# Fitting a helical minibinder to alkyl hydroperoxide reductase E

This site on alkyl hydroperoxide reductase E asked a binder to handle several kinds of chemistry at once. One helix offered small alanines beside hydroxyl, amide and acidic groups, while neighboring loops presented backbone and aromatic rings. Covering such a surface means burying its nonpolar parts without stranding its polar ones. Every structure and outcome described here reflects how a predictive model saw the interface, and none was measured at the bench.

Target sequence: MALQIGDEAPDFTLTDHSGEAITLSELRGRPVVLVFYPAAFTGRCTGELCSIRDELAQFEGADARVFGVSVDTAASLGAFHEQEGLTFPLLSDFWPHGAVAQAYDAFLPERGVATRATYVIDREGRIAAHFRVSPSESRDMGAYREALAQLS

Starting binder, 65 residues: SKLEEVLEEMEEVFEMMVEDFEKLMKFYNEKGGDGEENKKKKNKAIRMLFREYASYIKYILKKLQ

Computed backbone of the complex, before any changes:
């Protein structure tokens, strides 16, 4: 069910919080970190994304690009991004609803939202690491650090 | 029936859209601005929101064809 290390990451094109189209396969050459989360404007999701913003240096140290992914509309993500002062893009998996989350085994059909799954994708577009926690837990910054260490 | 299912799904989508619209308007109105920059951001957000929902609505309508 989950993607495995070494698999080619499923490609996608999503609209980010500013209305710009982001295509995963066009980002090759730099690592990509996809941070799936259930919903904007909620306490745990906000806390996790703000922690990433506050510790962005470790992602930049790995030359990695970070993207949050949720089923919120891009319009709502734009407001959320501004309200919380986020410094990395948020991608809208609103339509087709949750399609990218499903491709990454990161969709909760009972709730219609993404799970708390994180994927680290290497410069060649292959999955280098992934981890997840339950919807009621928060991802630890150490887990991100360990996942980034899997990049070569 | 198929029509009844489509109408029910459409009602749910409209409820979602109205709720999202109200949240966006509350956010931009609470920024406290008559400013040109805030007005431009609000207009852009409204256009993006309705374009996103238009895609969903078109999908639902295709079920009648």
């Amino acid at each position: 069910m989950a993607l495995q290390i070494g698999d080619e990451a499923p490609d996608f094109t999503l609209t980010d919080h500013s209305g710009e189209a982001i295509t995963l396969s066009e980002l090759r050459g730099r690592p990509v970190v996809l941070v799936f989360y259930p919903a904007a404007f909620t306490g745990r999701c906000t806390g996790e994304l703000c922690s990433i913003r506050d510790e962005l240096a470790q992602f930049e140290g790995a030359d990695a690009r970070v993207f949050g992914v949720s089923v919120d509309t891009a319009a709502s993500l734009g407001a959320f991004h501004e309200q919380e002062g986020l410094t990395f893009p948020l991608l809208s998996d609103f339509w087709p609803h949750g399609a990218v989350a499903q491709a990454y085994d990161a969709f909760l059909p009972e709730r219609g939202v993404a799970t708390r799954a994180t994927y680290v994708i290497d410069r060649e577009g292959r999955i280098a690491a992934h981890f997840r926690v339950s919807p009621s837990e928060s991802r630890d910054m150490g887990a991100y650090r360990e996942a980034l260490a899997q990049l070569s | 029936s198929k029509l009844e299912e489509v109408l029910e799904e459409m009602e749910e989508v409209f409820e979602m859209m109205v709720e999202d619209f109200e949240k966006l308007m509350k956010f931009y109105n609470e920024k406290g601005g008559d400013g040109e920059e805030n007005k431009k951001k609000k207009n852009k957000a409204i256009r993006m929101l309705f374009r996103e929902y238009a895609s969903y609505i078109k999908y639902i309508l295709k079920k009648l064809q």

In the starting model, the binder's first helix laid Leu24, Phe27 and Lys31 along the target from Ala75 to Gln83. Its second helix ran past target Glu82, Ser18 and Ala74 to Phe94 and Trp95. Each mutant was compared with the parent sequence, meaning the best design up to that point.

## The alanine patch and its borders

The M48Y mutant was inferior by the score and was set aside. On the binder's second helix, Met48 had rested against target Gly19, Ala74 and Ala75, and with tyrosine there the complex could not be placed reliably. Such small residues bring the target backbone close, so a flexible chain probably fitted where a rigid ring could not.

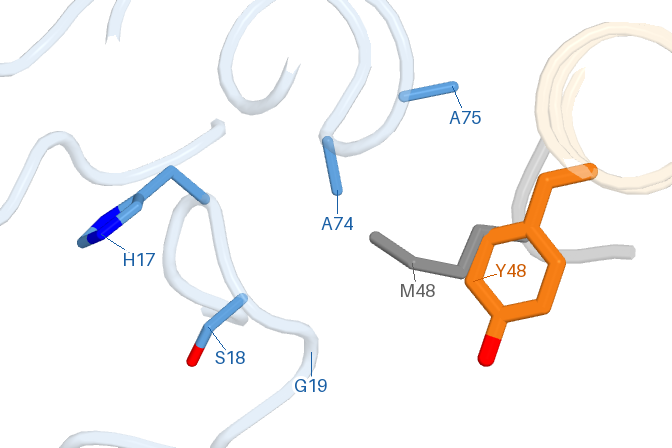
M48Y is shown beside target His17, Ser18, Gly19, Ala74 and Ala75, with the old side chain gray, the new one orange and the target residues blue. Dashes in these pictures mark polar contacts in a single prediction; the text goes by what most predictions agree on, which may be fewer bonds.

K31M left the score essentially level, and the parent sequence stood. Binder Lys31 had both touched target Glu82 and formed a salt bridge with it, whereas methionine kept only the packing. The charge pair apparently added little, as often happens when water competes for both partners.

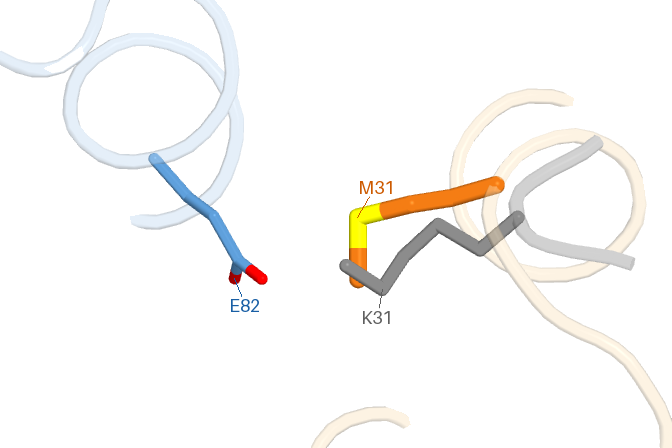
K31M is shown with target Glu82.

S55E also made no appreciable difference and was not kept. Serine and glutamate at this second-helix position both lay against target Trp95, so the added length and charge brought no new interaction.

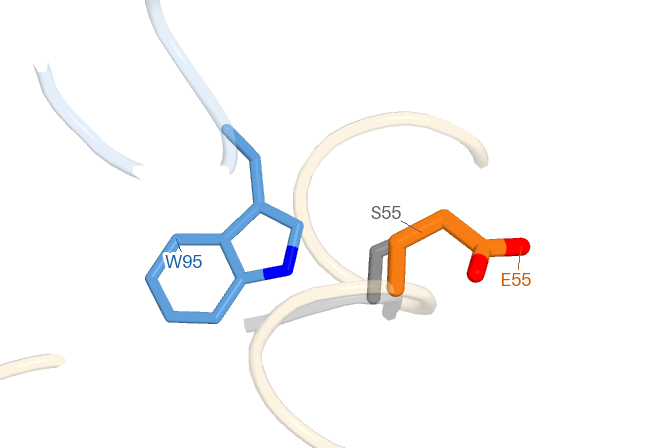
S55E is shown next to target Trp95.

The K44N change was computed to be unfavorable, and lysine stayed. From the second helix, binder Lys44 had hydrogen-bonded to the backbone of target Ser18, but the mutant had no dependable docking arrangement. Asparagine can also donate hydrogen bonds, which suggests that the loss of reach or positive charge was the difficulty.

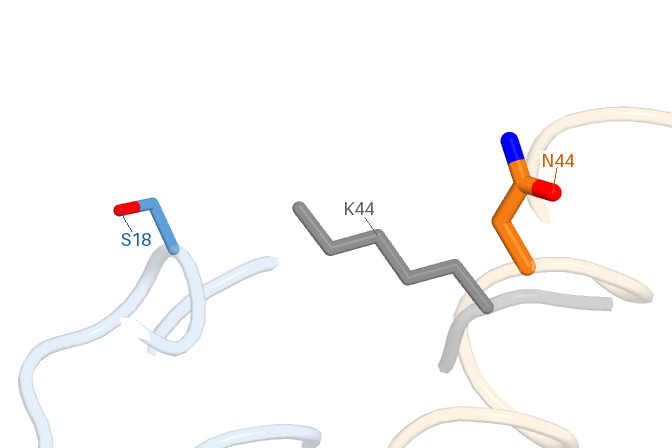
K44N is shown near target Ser18.

K23M was superior by the score and entered the parent sequence. Lys23, on the binder's first helix, had made no consistent contact, while methionine settled against target Phe41 and Ser76. A thioether chain is a good partner for an aromatic ring and cheaper to strip of water than a lysine, which plausibly explained the gain.

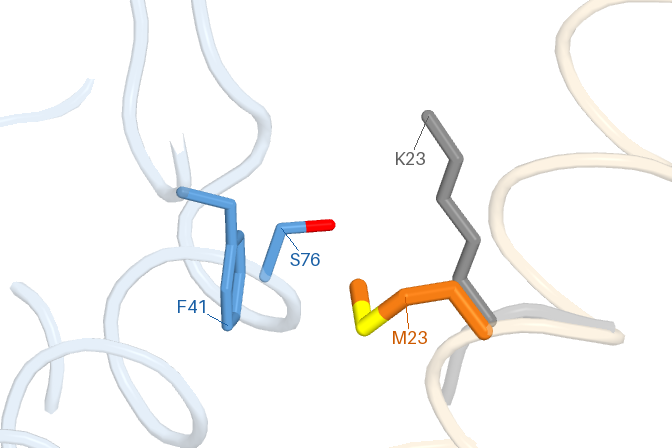
K23M is shown with target Phe41 and Ser76.

## The target helix and the Ser18 loop

A mutant combining M16W, F27M and K44Y was computed to be strongly unfavorable and was dropped. In the parent sequence, Met16 had grazed target Phe94, Phe27 had covered target Ala79, Glu82 and Gln83, and Lys44 had bonded to the target's Ser18 backbone. The mutant gave no trustworthy geometry. Removing either the ring or the lysine could have hurt, but the three changes could not be separated.

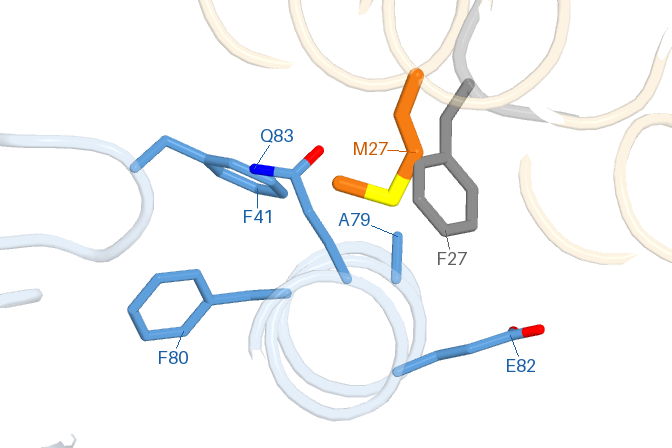
F27M is shown among target Phe41, Ala79, Phe80, Glu82 and Gln83.

Together, Y28W, K44Q and S55W were far inferior by the score, leaving the parent sequence as it was. Binder Tyr28 had only brushed target Ala79 and Glu82, while Lys44 met target Ser18 and Ser55 met target Trp95. The new contacts were too uncertain to read. Position 44 had again lost its charge, although two bulky tryptophans were also reasonable suspects.

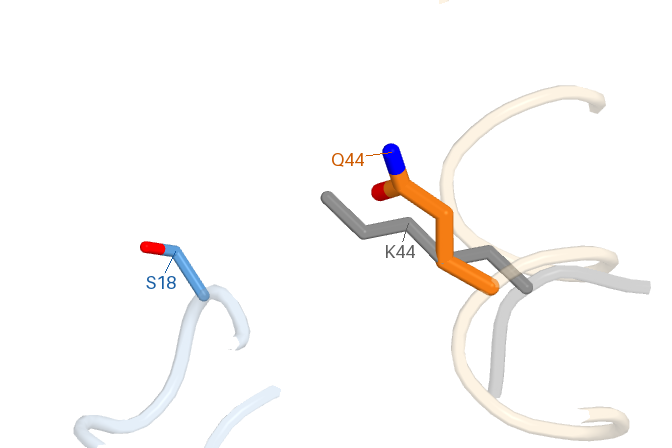
K44Q is shown near target Ser18, with the mutant laid onto the pose of the parent sequence.

## Around target Trp95, Thr73 and Ser76

Y59L came out inferior by the score and was discarded. Late in the binder's second helix, Tyr59 had leaned on target Trp95, and with leucine the binder's placement became doubtful. Leucine offers neither a ring nor a polar group, so hydrophobicity alone seemed insufficient here.

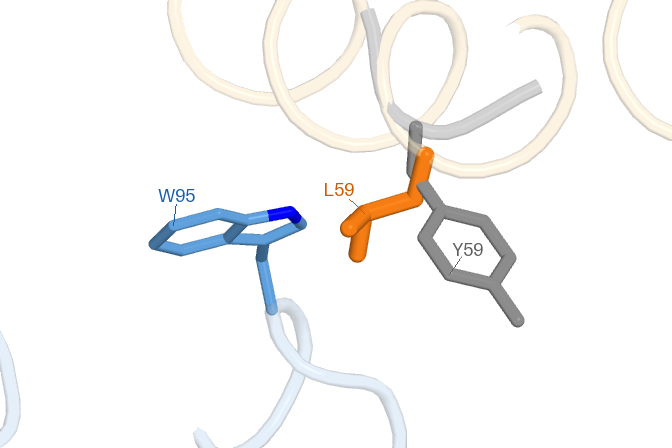
Y59L is shown beside target Trp95.

The D20E change was computed to be favorable and was carried forward. Asp20, on the binder's first helix, had scarcely reached target Thr73 and Ser76. Glutamate hydrogen-bonded to both and packed against Thr73, presumably because one more methylene brought the carboxylate within range of the hydroxyls. The gain came even though binder Met23 lost contact with target Ser76, and binder Leu49 with target Thr73.

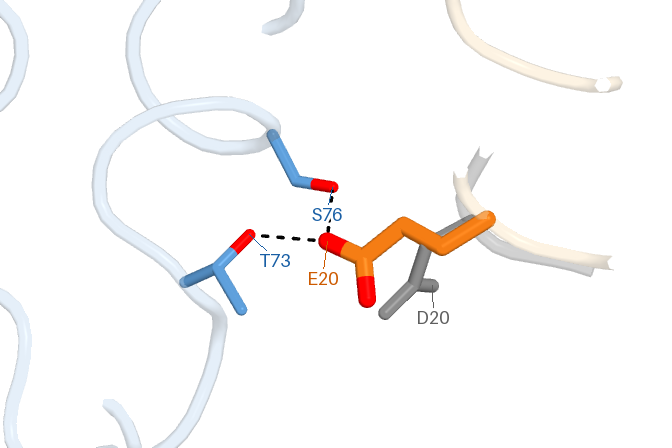
D20E is shown with target Thr73 and Ser76.

With Y56K, the mutant was superior by the score and became the parent sequence. Both side chains packed against target Trp95 from the second helix, so the contacts did not explain the difference. Lysine can lay its methylenes along an indole and offer its charge to the ring face, but that remained conjecture.

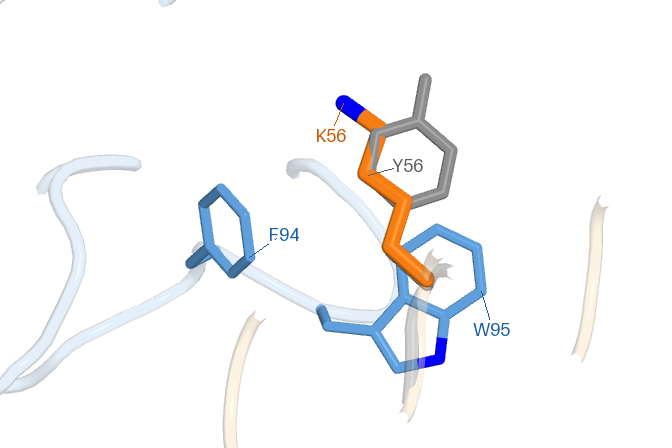
Y56K is shown beside target Phe94 and Trp95.

## Along the two binder helices

K26R was computed to be about neutral and was not adopted. Neither lysine nor arginine at this first-helix position engaged the target consistently, and the charge was unchanged.

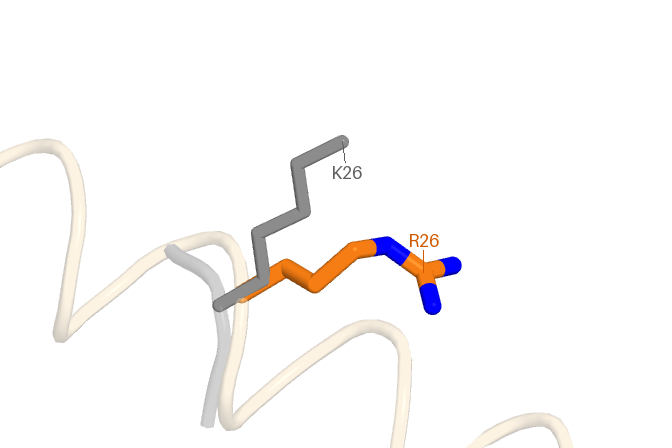
K26R is shown with no target residue near enough to draw.

By the score, L49Y was markedly inferior, so leucine remained. On the second helix, binder Leu49 had sat against target Ala75, which tyrosine only skimmed. Binder Met48 also lost its contacts with target Ser18 and Gly19. New contacts from binder Met23, Tyr53 and Lys56 to target Ser76, Thr73 and Phe94, respectively, did not compensate. The larger ring seemed to have shifted the binder away from its close fit over the small residues.

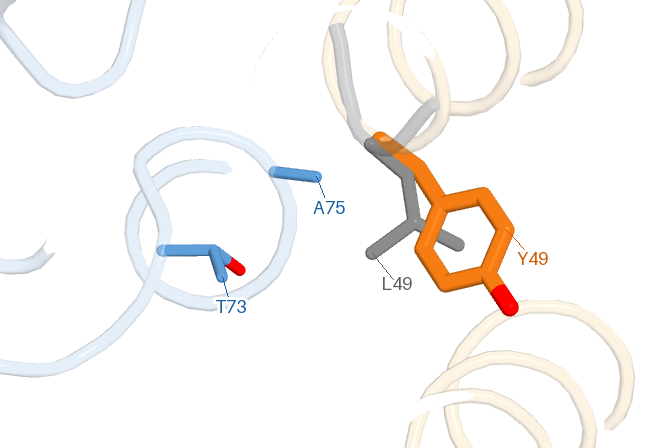
L49Y is shown with target Thr73 and Ala75.

The mutant carrying F27L, K56R and Y59F was computed to be highly unfavorable and went no further. Binder Phe27 had spanned target Ala79, Glu82 and Gln83, and binder Lys56 and Tyr59 had both touched target Trp95. No convincing arrangement emerged afterward. Each change looked conservative, yet together they removed a ring, enlarged a cationic group and deleted a hydroxyl, and none could be blamed individually.

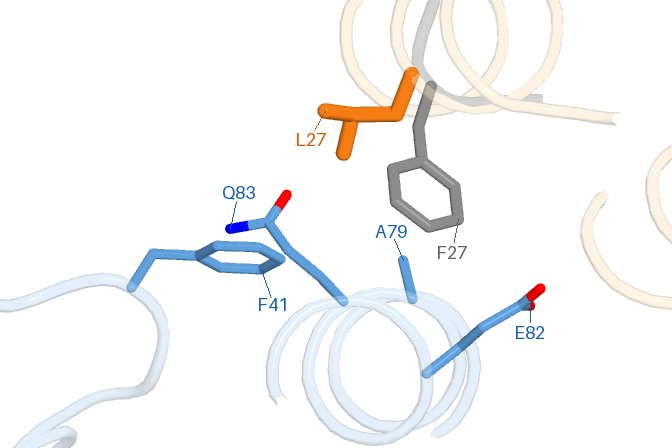
F27L is shown with target Phe41, Ala79, Glu82 and Gln83.

F27V on its own was inferior by the score, and phenylalanine was retained. Valine kept contact with target Ala79 and picked up Phe41, but no longer reached Glu82 or Gln83, while binder Tyr28 gained packing against target Ala79. The short, branched side chain probably covered too little of the target helix, and valine is also a poorer helix former.

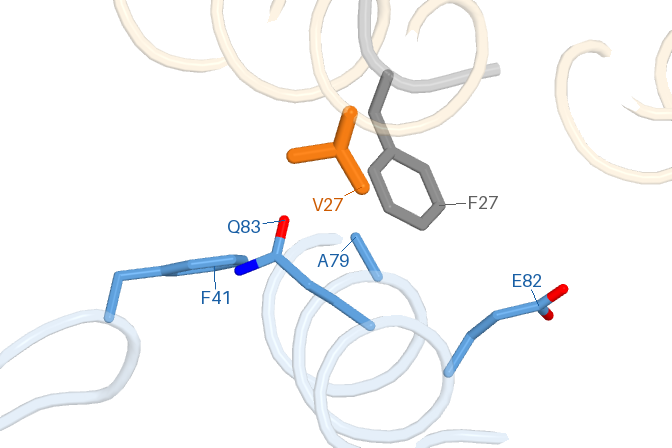
F27V is shown among target Phe41, Ala79, Glu82 and Gln83.

## The two ends of the interface

The combination of K31I, S55R and Y59D was computed to be favorable, and all three changes joined the parent sequence. Binder Ile31 kept the packing against target Glu82 without the salt bridge, as methionine had. Where Ser55 and Tyr59 had simply touched target Trp95, Arg55 added a hydrogen bond to its backbone and Asp59 also hydrogen-bonded to that tryptophan, with both still packing against it. These bonds were a plausible source of the gain, although no change was tested alone.

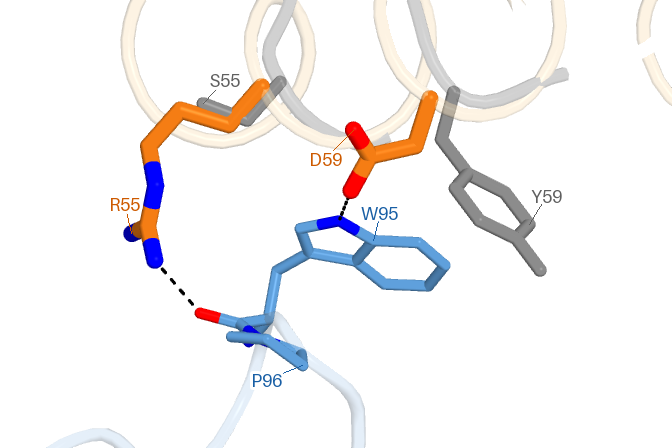
S55R and Y59D are shown beside target Trp95 and Pro96.

A mutant with E30R, N38S and K44R scored on a par with the parent sequence and did not replace it. Binder Glu30 had made no lasting contact and Arg30 merely grazed target Gln83, while position 38 stayed uninvolved. Arg44 only brushed target Ser18, giving up the lysine's hydrogen bond. Unless the other changes masked a loss, a long, positive side chain may have mattered more there than the bond itself.

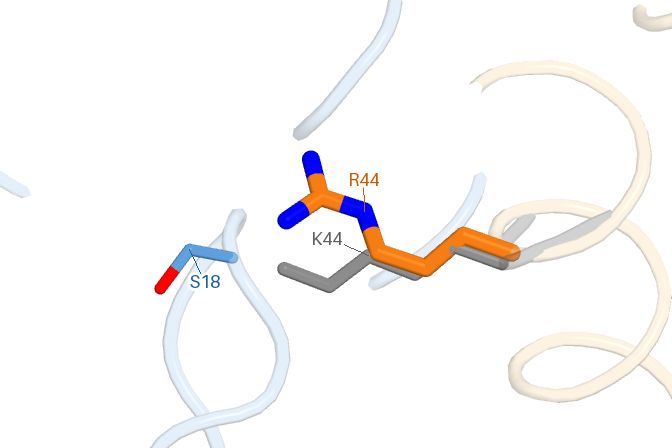
K44R is shown near target Ser18.

## The interface as a whole

The best design carried D20E, K23M, K31I, S55R, Y56K and Y59D. It was far superior to the start by the score, and its interface was predicted with confidence.

Final binder sequence: SKLEEVLEEMEEVFEMMVEEFEMLMKFYNEIGGDGEENKKKKNKAIRMLFREYARKIKDILKKLQ

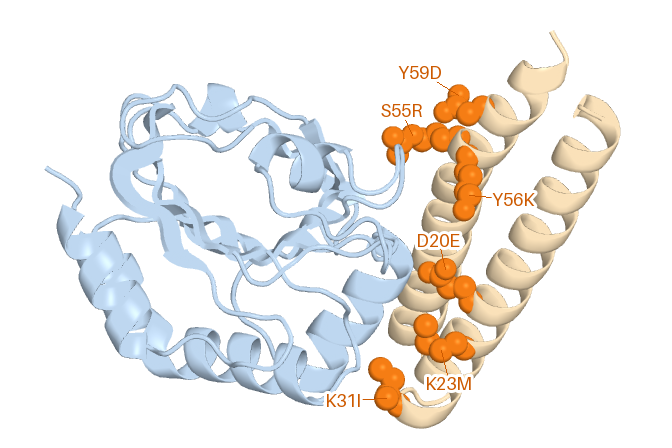
The final complex is shown with the target pale blue, the binder pale orange and the side chains that differ from the start as orange spheres.

Over the target's alanine patch, the predictions favored nonaromatic hydrophobic residues at binder positions 48 and 49, with a broad phenylalanine at 27 farther along the target helix. Binder Leu24 against target Ala75, Tyr53 against target Phe94, Lys41 paired with target Glu82, and Glu52 bonded to the target backbone at Ala74 and Ala75 also carried the modelled interface, though none was varied. Methionine was preferred to lysine at 23, although it was not among the final model's main contacts.

Among the binder's polar residues, the predictions favored a glutamate at 20 long enough to reach target Thr73 and Ser76, and apparently a long cation at 44. Around target Trp95, they favored lysine at 56 and, as part of a combined change, hydrogen-bonding arginine and aspartate at 55 and 59. Position 31 did not seem to need a charge. They argued against tyrosine at 48 or 49, a small branched residue at 27, a short neutral one at 44, and a plain aliphatic one at 59.